Q: The target is an anti-sigma factor antagonist from Acidobacteriota, possibly a single domain of it: MKITKRDHEGITILYPEGKITLGDGDQELGEAVRTVLEAGSRRIILNLSKVSYLDSSGVGELVGCYTSIKNKGGELRICGMNSRIFNLITMTSLHSVFDVKETEEESLAGF

The starting design is a 76-residue minibinder: DDEEDEEEFSEEDYEVLEQEFEELREFFRRMLRLFLLGRLRSARRIRRIIRRNAPHLSRAARRFTRRVFRGALRAQ

In silico complex, binder last:
Amino acid sequence: MKITKRDHEGITILYPEGKITLGDGDQELGEAVRTVLEAGSRRIILNLSKVSYLDSSGVGELVGCYTSIKNKGGELRICGMNSRIFNLITMTSLHSVFDVKETEEESLAGF
Amino acid sequence: DDEEDEEEFSEEDYEVLEQEFEELREFFRRMLRLFLLGRLRSARRIRRIIRRNAPHLSRAARRFTRRVFRGALRAQ
């Protein structure tokens, strides 16, 4: 799994690309999040527009990232979910926990 | 146990999850609360809690939940 990063006016945006599944990319996002937290970032956007597939292990990775960010006093917003991913997030009630937006622009607004 | 958890979810598995939507959502929210409180600290504990508290959920739903919280431990 490939993850690119941008900084926008104190906001860190992460762009994972590919699949987030058990044994394939299921730890790389968490490591990237820990890295930006250690560097002092506290406003983090995960843009999932290039993530094609997320299984149950990938959902867990998002929960872990959320927990790590909140434990350091940070804030997480997520955008760019395709319909299959959004359905998984809704099925698990995580849509009420994650600040989910449709677009990156919406995630940036008021952040 | 590990082999079962590593198996890919089929279309039939996802259909079962959709049929159990309300029960899965309610139990998952309870598991999430335990995780956020720091009470789910190992894969063994996650399996035990699911076995004791959600035996009525399908095999697919229990497996899904186990994989989610094991992944959360690794990512934390």

Where do they meet?

A: The binder's second helix lies along target residues L88 to V97 and reaches V63 and T67. Its fourth helix covers the target helix running from S56, bordered by D26, D55 and E61. All structures and binding changes here are computed predictions, with nothing measured.

Q: The first round mutates the binder with F35Q+A75K. F35 rests on target V63 and T67, while A75 sits against E61 and G64, its backbone hydrogen-bonding to R34. Would this variant be preferred over the parent sequence?

A: No, the parent is predicted to bind better and stays. The variant has no reliable placement on the target. Losing a hydrophobic ring or crowding a small residue's space could each be responsible.

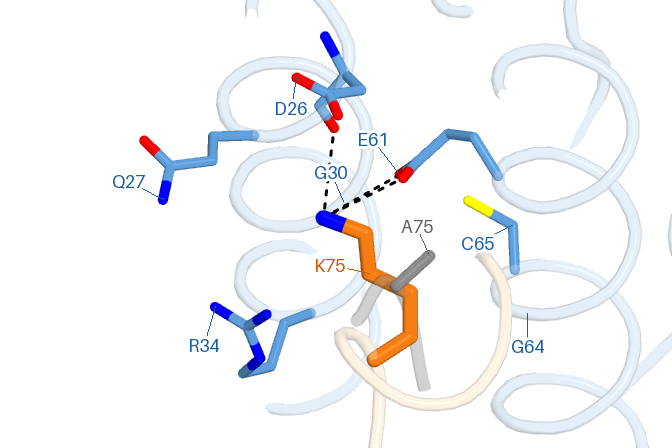
A75K near target R34, E61 and G64, with the old side chain gray, the new one orange and target residues blue. These views use one predicted model apiece and draw its polar contacts as dashes; the text follows the consensus of the predictions, so the two can differ.

Q: Evaluate L34V+A72W. L34 has no steady target contact, while A72 nestles against target G60 and V63, with a backbone hydrogen bond to G60.

A: It probably underperforms the parent and is dropped. The complex becomes uncertain. Tryptophan may be too large where the helices approach so closely, although L34V could also matter.

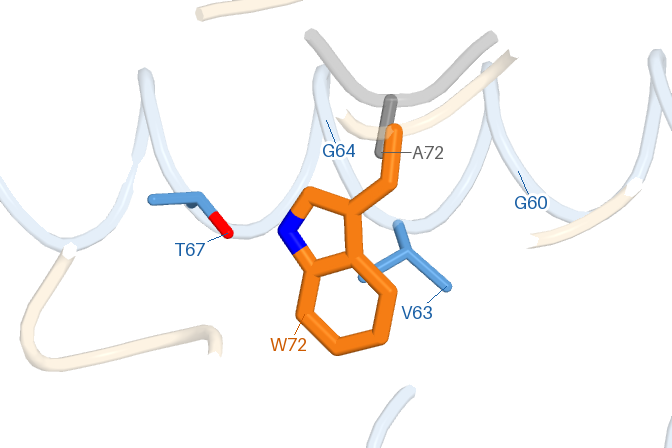
A72W beside target G60, V63 and G64.

Q: F28 lies on target T92 and L94. Does F28S make the association less stable?

A: No, predicted stability is about the same, so the parent stays. Serine still touches T92 but not L94, and binder E11 loses its salt bridge to target R84. The ring appears dispensable here.

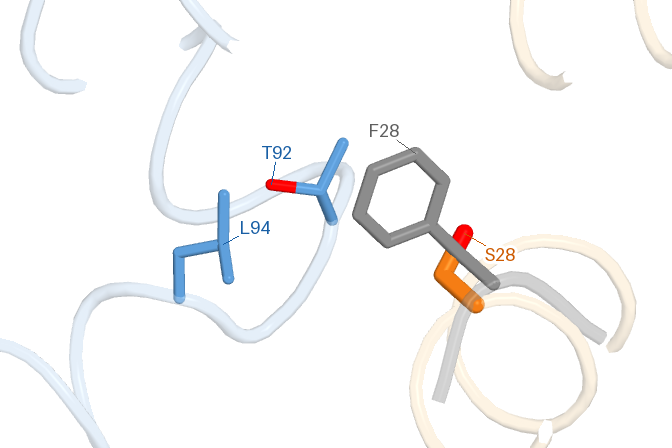
F28S with target T92 and L94.

Q: L24 touches target M91. Is L24F deleterious to binding?

A: No, it is predicted to be advantageous and joins the parent sequence. F24 settles against target T92, though binder R25 and R74 lose contacts with S93 and S57. The larger ring plausibly fills this largely nonpolar patch better.

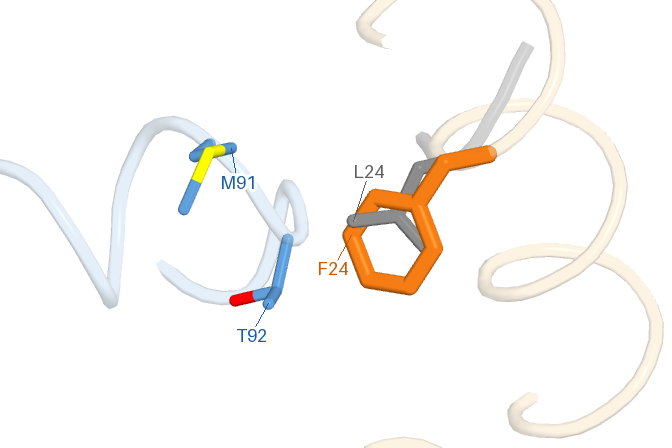
L24F with target M91 and T92.

Q: Y14 now only grazes target Y53 and M91, and F28 lies on T92 and L94. Does Y14K+F28H damage the interface?

A: Yes, predicted binding suffers, and the parent stays. K14 finds no steady partner, while H28 hydrogen-bonds to the target T92 backbone but leaves L94. Since position 28 tolerated serine, losing the ring at 14 is a suspect, but neither mutation is isolated.

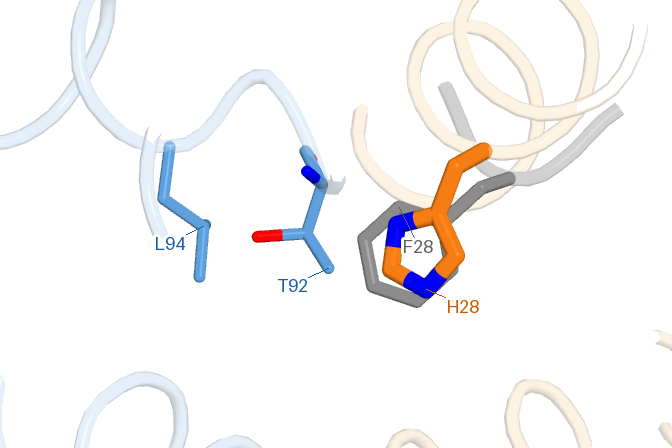
F28H with target T92 and L94.

Q: V68 contacts target S56, V59 and G60. Classify the effect of V68L on affinity: enhancing, neutral or detrimental?

A: Neutral in the prediction, so valine stays. Leucine keeps V59 and G60 but gives up S56, and binder F64 picks up target M91. There seems to be room for an extra carbon, but no reward.

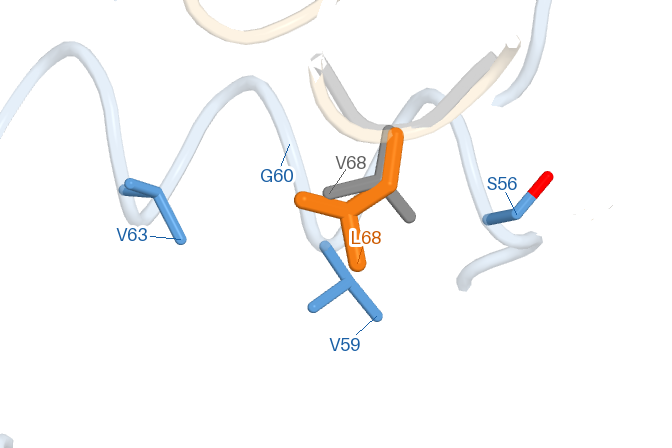
V68L with target S56, V59 and G60.

Q: L32 leans on target V63 and L94, and F64 on S56, L88 and T92. Would L32G+F64M be preferred over the parent?

A: No, the parent is predicted to bind far better and remains. No dependable binding arrangement emerges. Two hydrophobic contacts change together, and glycine may also loosen the binder's second helix.

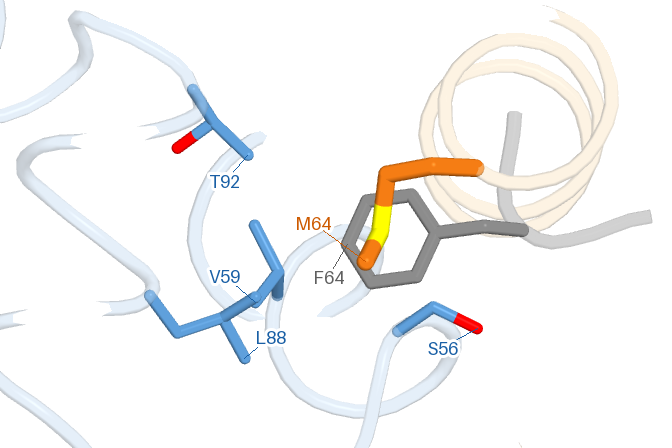
F64M among target S56, V59, L88 and T92.

Q: Evaluate L17I+E18L. L17 touches target M91, and E18 has no regular partner.

A: It probably matches the parent, which is kept. Both new side chains touch M91, as binder F24 and F64 now do too. Surrounding this methionine with more hydrophobic groups apparently brings no benefit by itself.

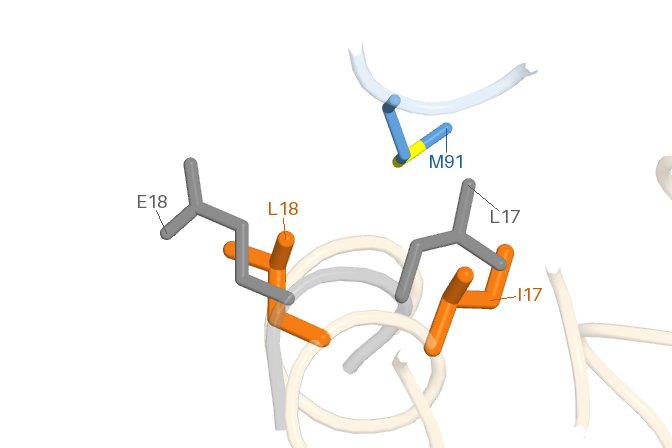
L17I+E18L around target M91.

Q: Y14 brushes target Y53 and M91. Does Y14F make the association less stable?

A: No, modelled stability is much the same, and tyrosine stays. F14 rests on M91, while binder R74 loses its salt bridge to target D26. The hydroxyl seems to contribute little in this parent.

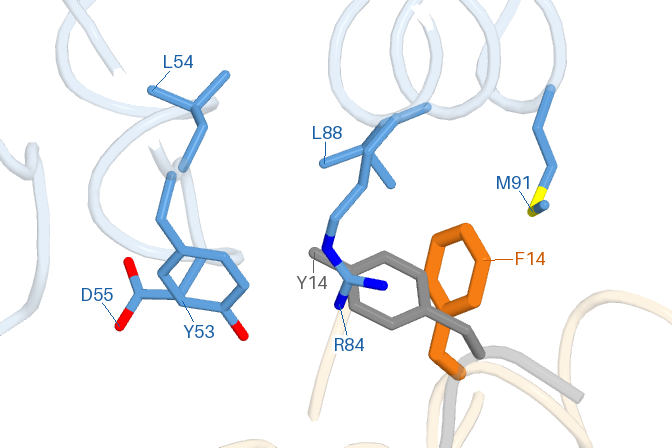
Y14F near target Y53, L88 and M91.

Q: D1 makes no steady target contact, and R25 hardly reaches target M91 and S93. Is D1N+R25Q deleterious?

A: No, the pair is predicted to help, and both are carried forward. Q25 hydrogen-bonds to target S93 and the backbone of T90 and M91, while N1 remains unengaged. A shorter, neutral amide may suit the exposed backbone near this helix end, though the pairing leaves the credit unsettled.

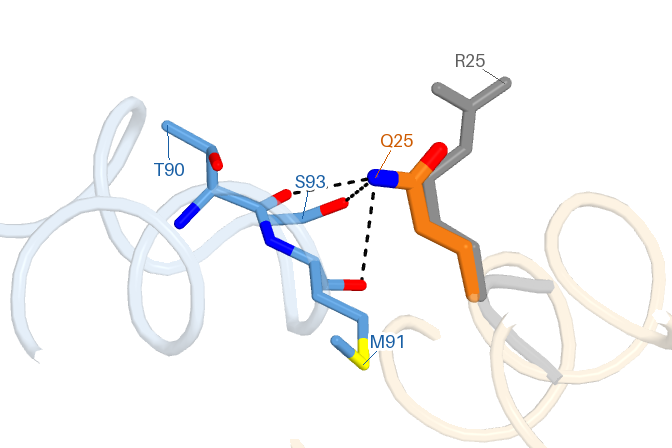
R25Q with target T90, M91 and S93.

Q: F64 still sits on target S56, L88 and T92. Does F64M alone damage the interface?

A: Yes, binding is expected to suffer, so phenylalanine stays. Methionine keeps S56 and L88 but loses T92, suggesting that a broad, rigid ring spans this spot better. The larger drop with L32G+F64M hints that L32 matters too, although the parent differed.

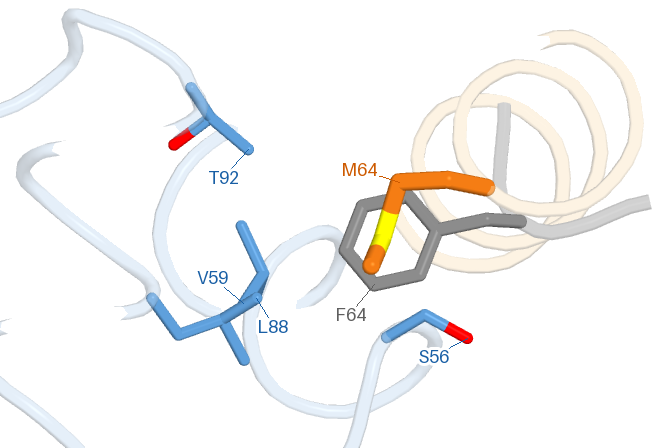
F64M with target S56, L88 and T92.

Q: F21 touches target M91, and G71 just skims G60 and E61. How would you classify F21K+G71R?

A: Enhancing, by prediction, and both enter the parent. K21 still touches M91. R71 forms salt bridges with target D26 and E61 and lies along S57 and G60. A long cation reaching two acids is a plausible explanation, and replacing glycine may steady the helix, but G71R is not isolated.

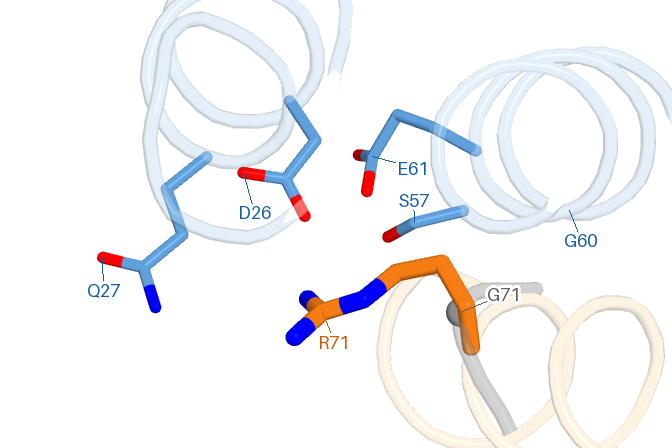
G71R with target D26, S57, G60 and E61.

Q: K21 lies against target M91, and V68 against S56, V59 and G60. Would K21D+V68H be preferred?

A: No, the parent is predicted to bind much better and is retained. The variant cannot be placed with confidence. Aspartate brings charge close to a nonpolar patch, and histidine may fit poorly against the target helix; either could contribute.

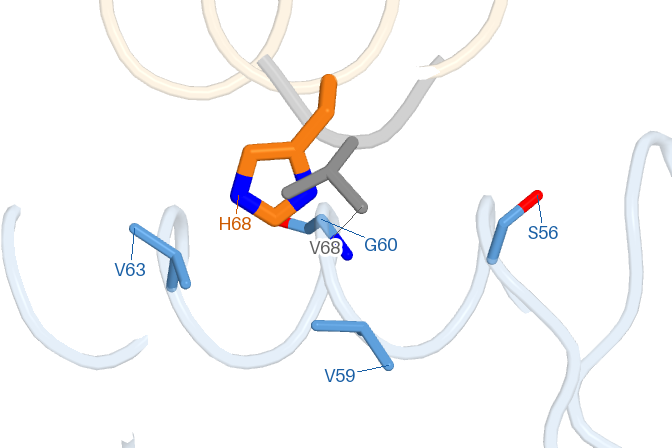
V68H facing target S56, V59, G60 and V63.

Q: Evaluate K21Y+R67T. K21 contacts target M91. R67 touches L22, forms a salt bridge with D55 and hydrogen-bonds to S56.

A: It probably outperforms the parent and replaces it. Y21 rests on M91, and binder T67 tucks against target S56 and S57. Binder Y14 gains contact with target Y53 and a hydrogen bond to the L54 backbone. The restored ring at 21, a snugger fit at 67, or both may outweigh the lost salt bridge.

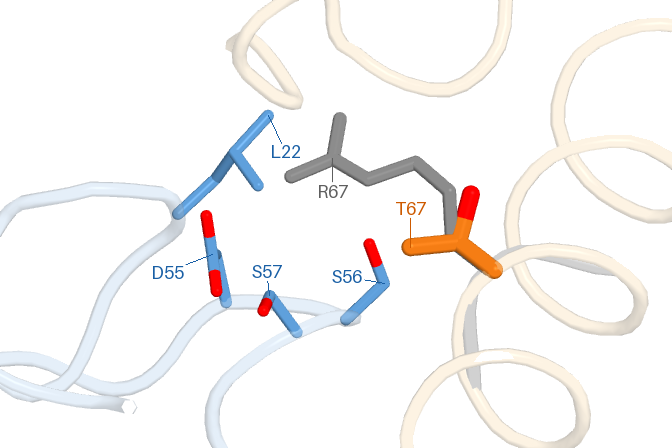
R67T with target L22, D55, S56 and S57.

Q: Y14 now touches target Y53 and L88, hydrogen-bonding to Y53 and the L54 backbone. V68 meets S56, V59 and G60. Does Y14F+V68T make the association less stable?

A: No, computed stability is about level, and the parent stays. F14 keeps Y53 without the hydrogen bonds. T68, shaped like valine, keeps V59 and G60 and hydrogen-bonds to the S56 backbone. Shape may matter most at both positions, or the effects may cancel.

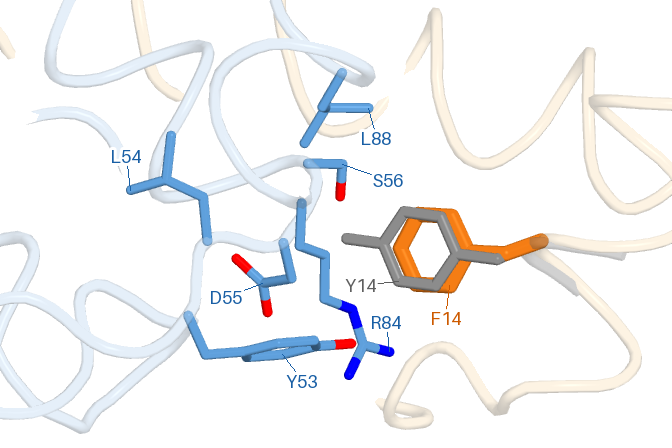
Y14F near target Y53, L54 and L88.

Q: A72 fits against target G60 and V63. Is A72P deleterious?

A: Yes, severely so in the prediction, and alanine stays. Proline touches G60 and G64 instead, while binder R71 and A75 lose contacts with target S57 and E61. Lacking a backbone amide hydrogen, proline probably distorts the fourth helix.

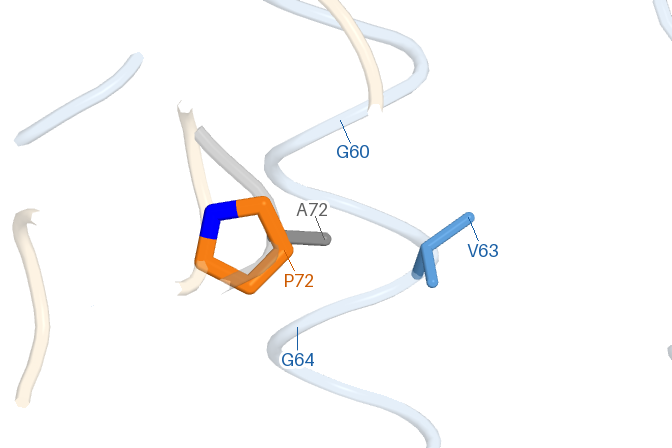
A72P against target G60, V63 and G64.

Q: E18 now touches target M91. Does E18K damage the interface?

A: No, predicted binding holds, and the parent is unchanged. Lysine also touches M91, while binder Y14 shifts from target Y53 and L54 toward R84. Tolerance of reversed charge suggests that charge matters little here.

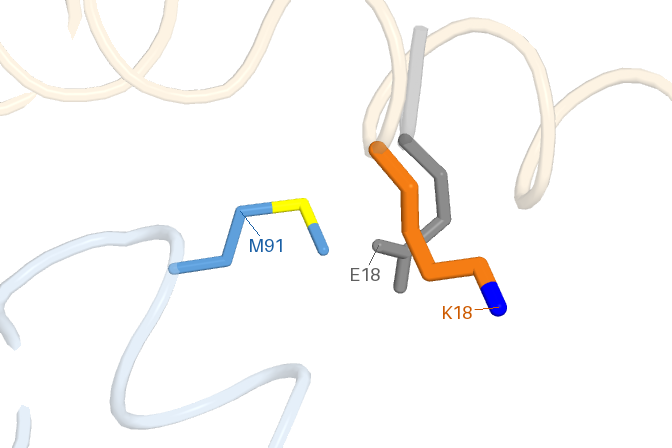
E18K beside target M91.

Q: E6 scarcely meets target L22, and E18 lies by M91. How would you classify E6L+E18Q?

A: Neutral, as modelled, so neither is kept. L6 has no steady contact. Q18 keeps M91 and hydrogen-bonds to target N87, as does binder Y14, which loses its bond to L54. These exchanges seem to balance out.

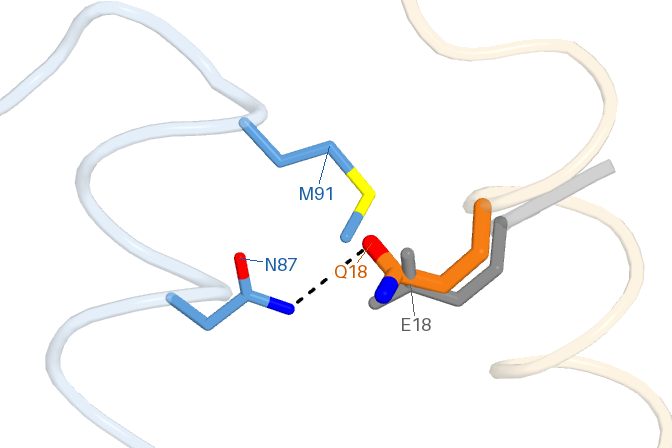
E18Q with target N87 and M91.

Q: Which design is best overall?

A: The one carrying D1N+F21Y+L24F+R25Q+R67T+G71R, which has a confidently modelled interface and is predicted to bind far better than the start: NDEEDEEEFSEEDYEVLEQEYEEFQEFFRRMLRLFLLGRLRSARRIRRIIRRNAPHLSRAARRFTRTVFRRALRAQ

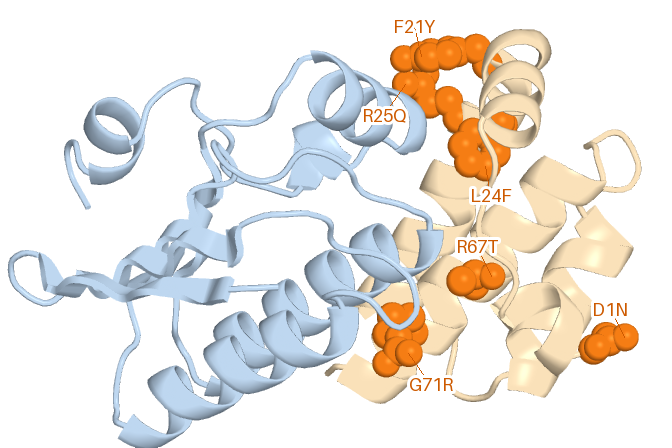
The whole final complex, with the target pale blue, the binder pale orange and side chains that differ from the start as orange spheres.

Q: What does this target want from a binder?

A: The predictions favor aromatic cover over target L88, M91 and T92. Binder F24 and F64 have the clearest support, with Y21 alongside. They also favor an amide at binder 25 for the target backbone near T90, arginine at 71 between target D26 and E61, and compact threonine at 67, though each arrived with another mutation.

Against the target helix around G60, they favor alanine at binder 72 and valine, leucine or threonine at 68. A ring at 14 and hydrophobic residues at 32 and 35 look worth keeping, on evidence from paired mutations. Position 18 accepts varied chemistry, and 28 tolerates serine.

The clearest things to avoid are proline at 72 and methionine at 64. Tryptophan at 72, lysine at 75, histidine at 68, aspartate at 21 and glycine at 32 are suspect, each belonging to a pair predicted to weaken binding.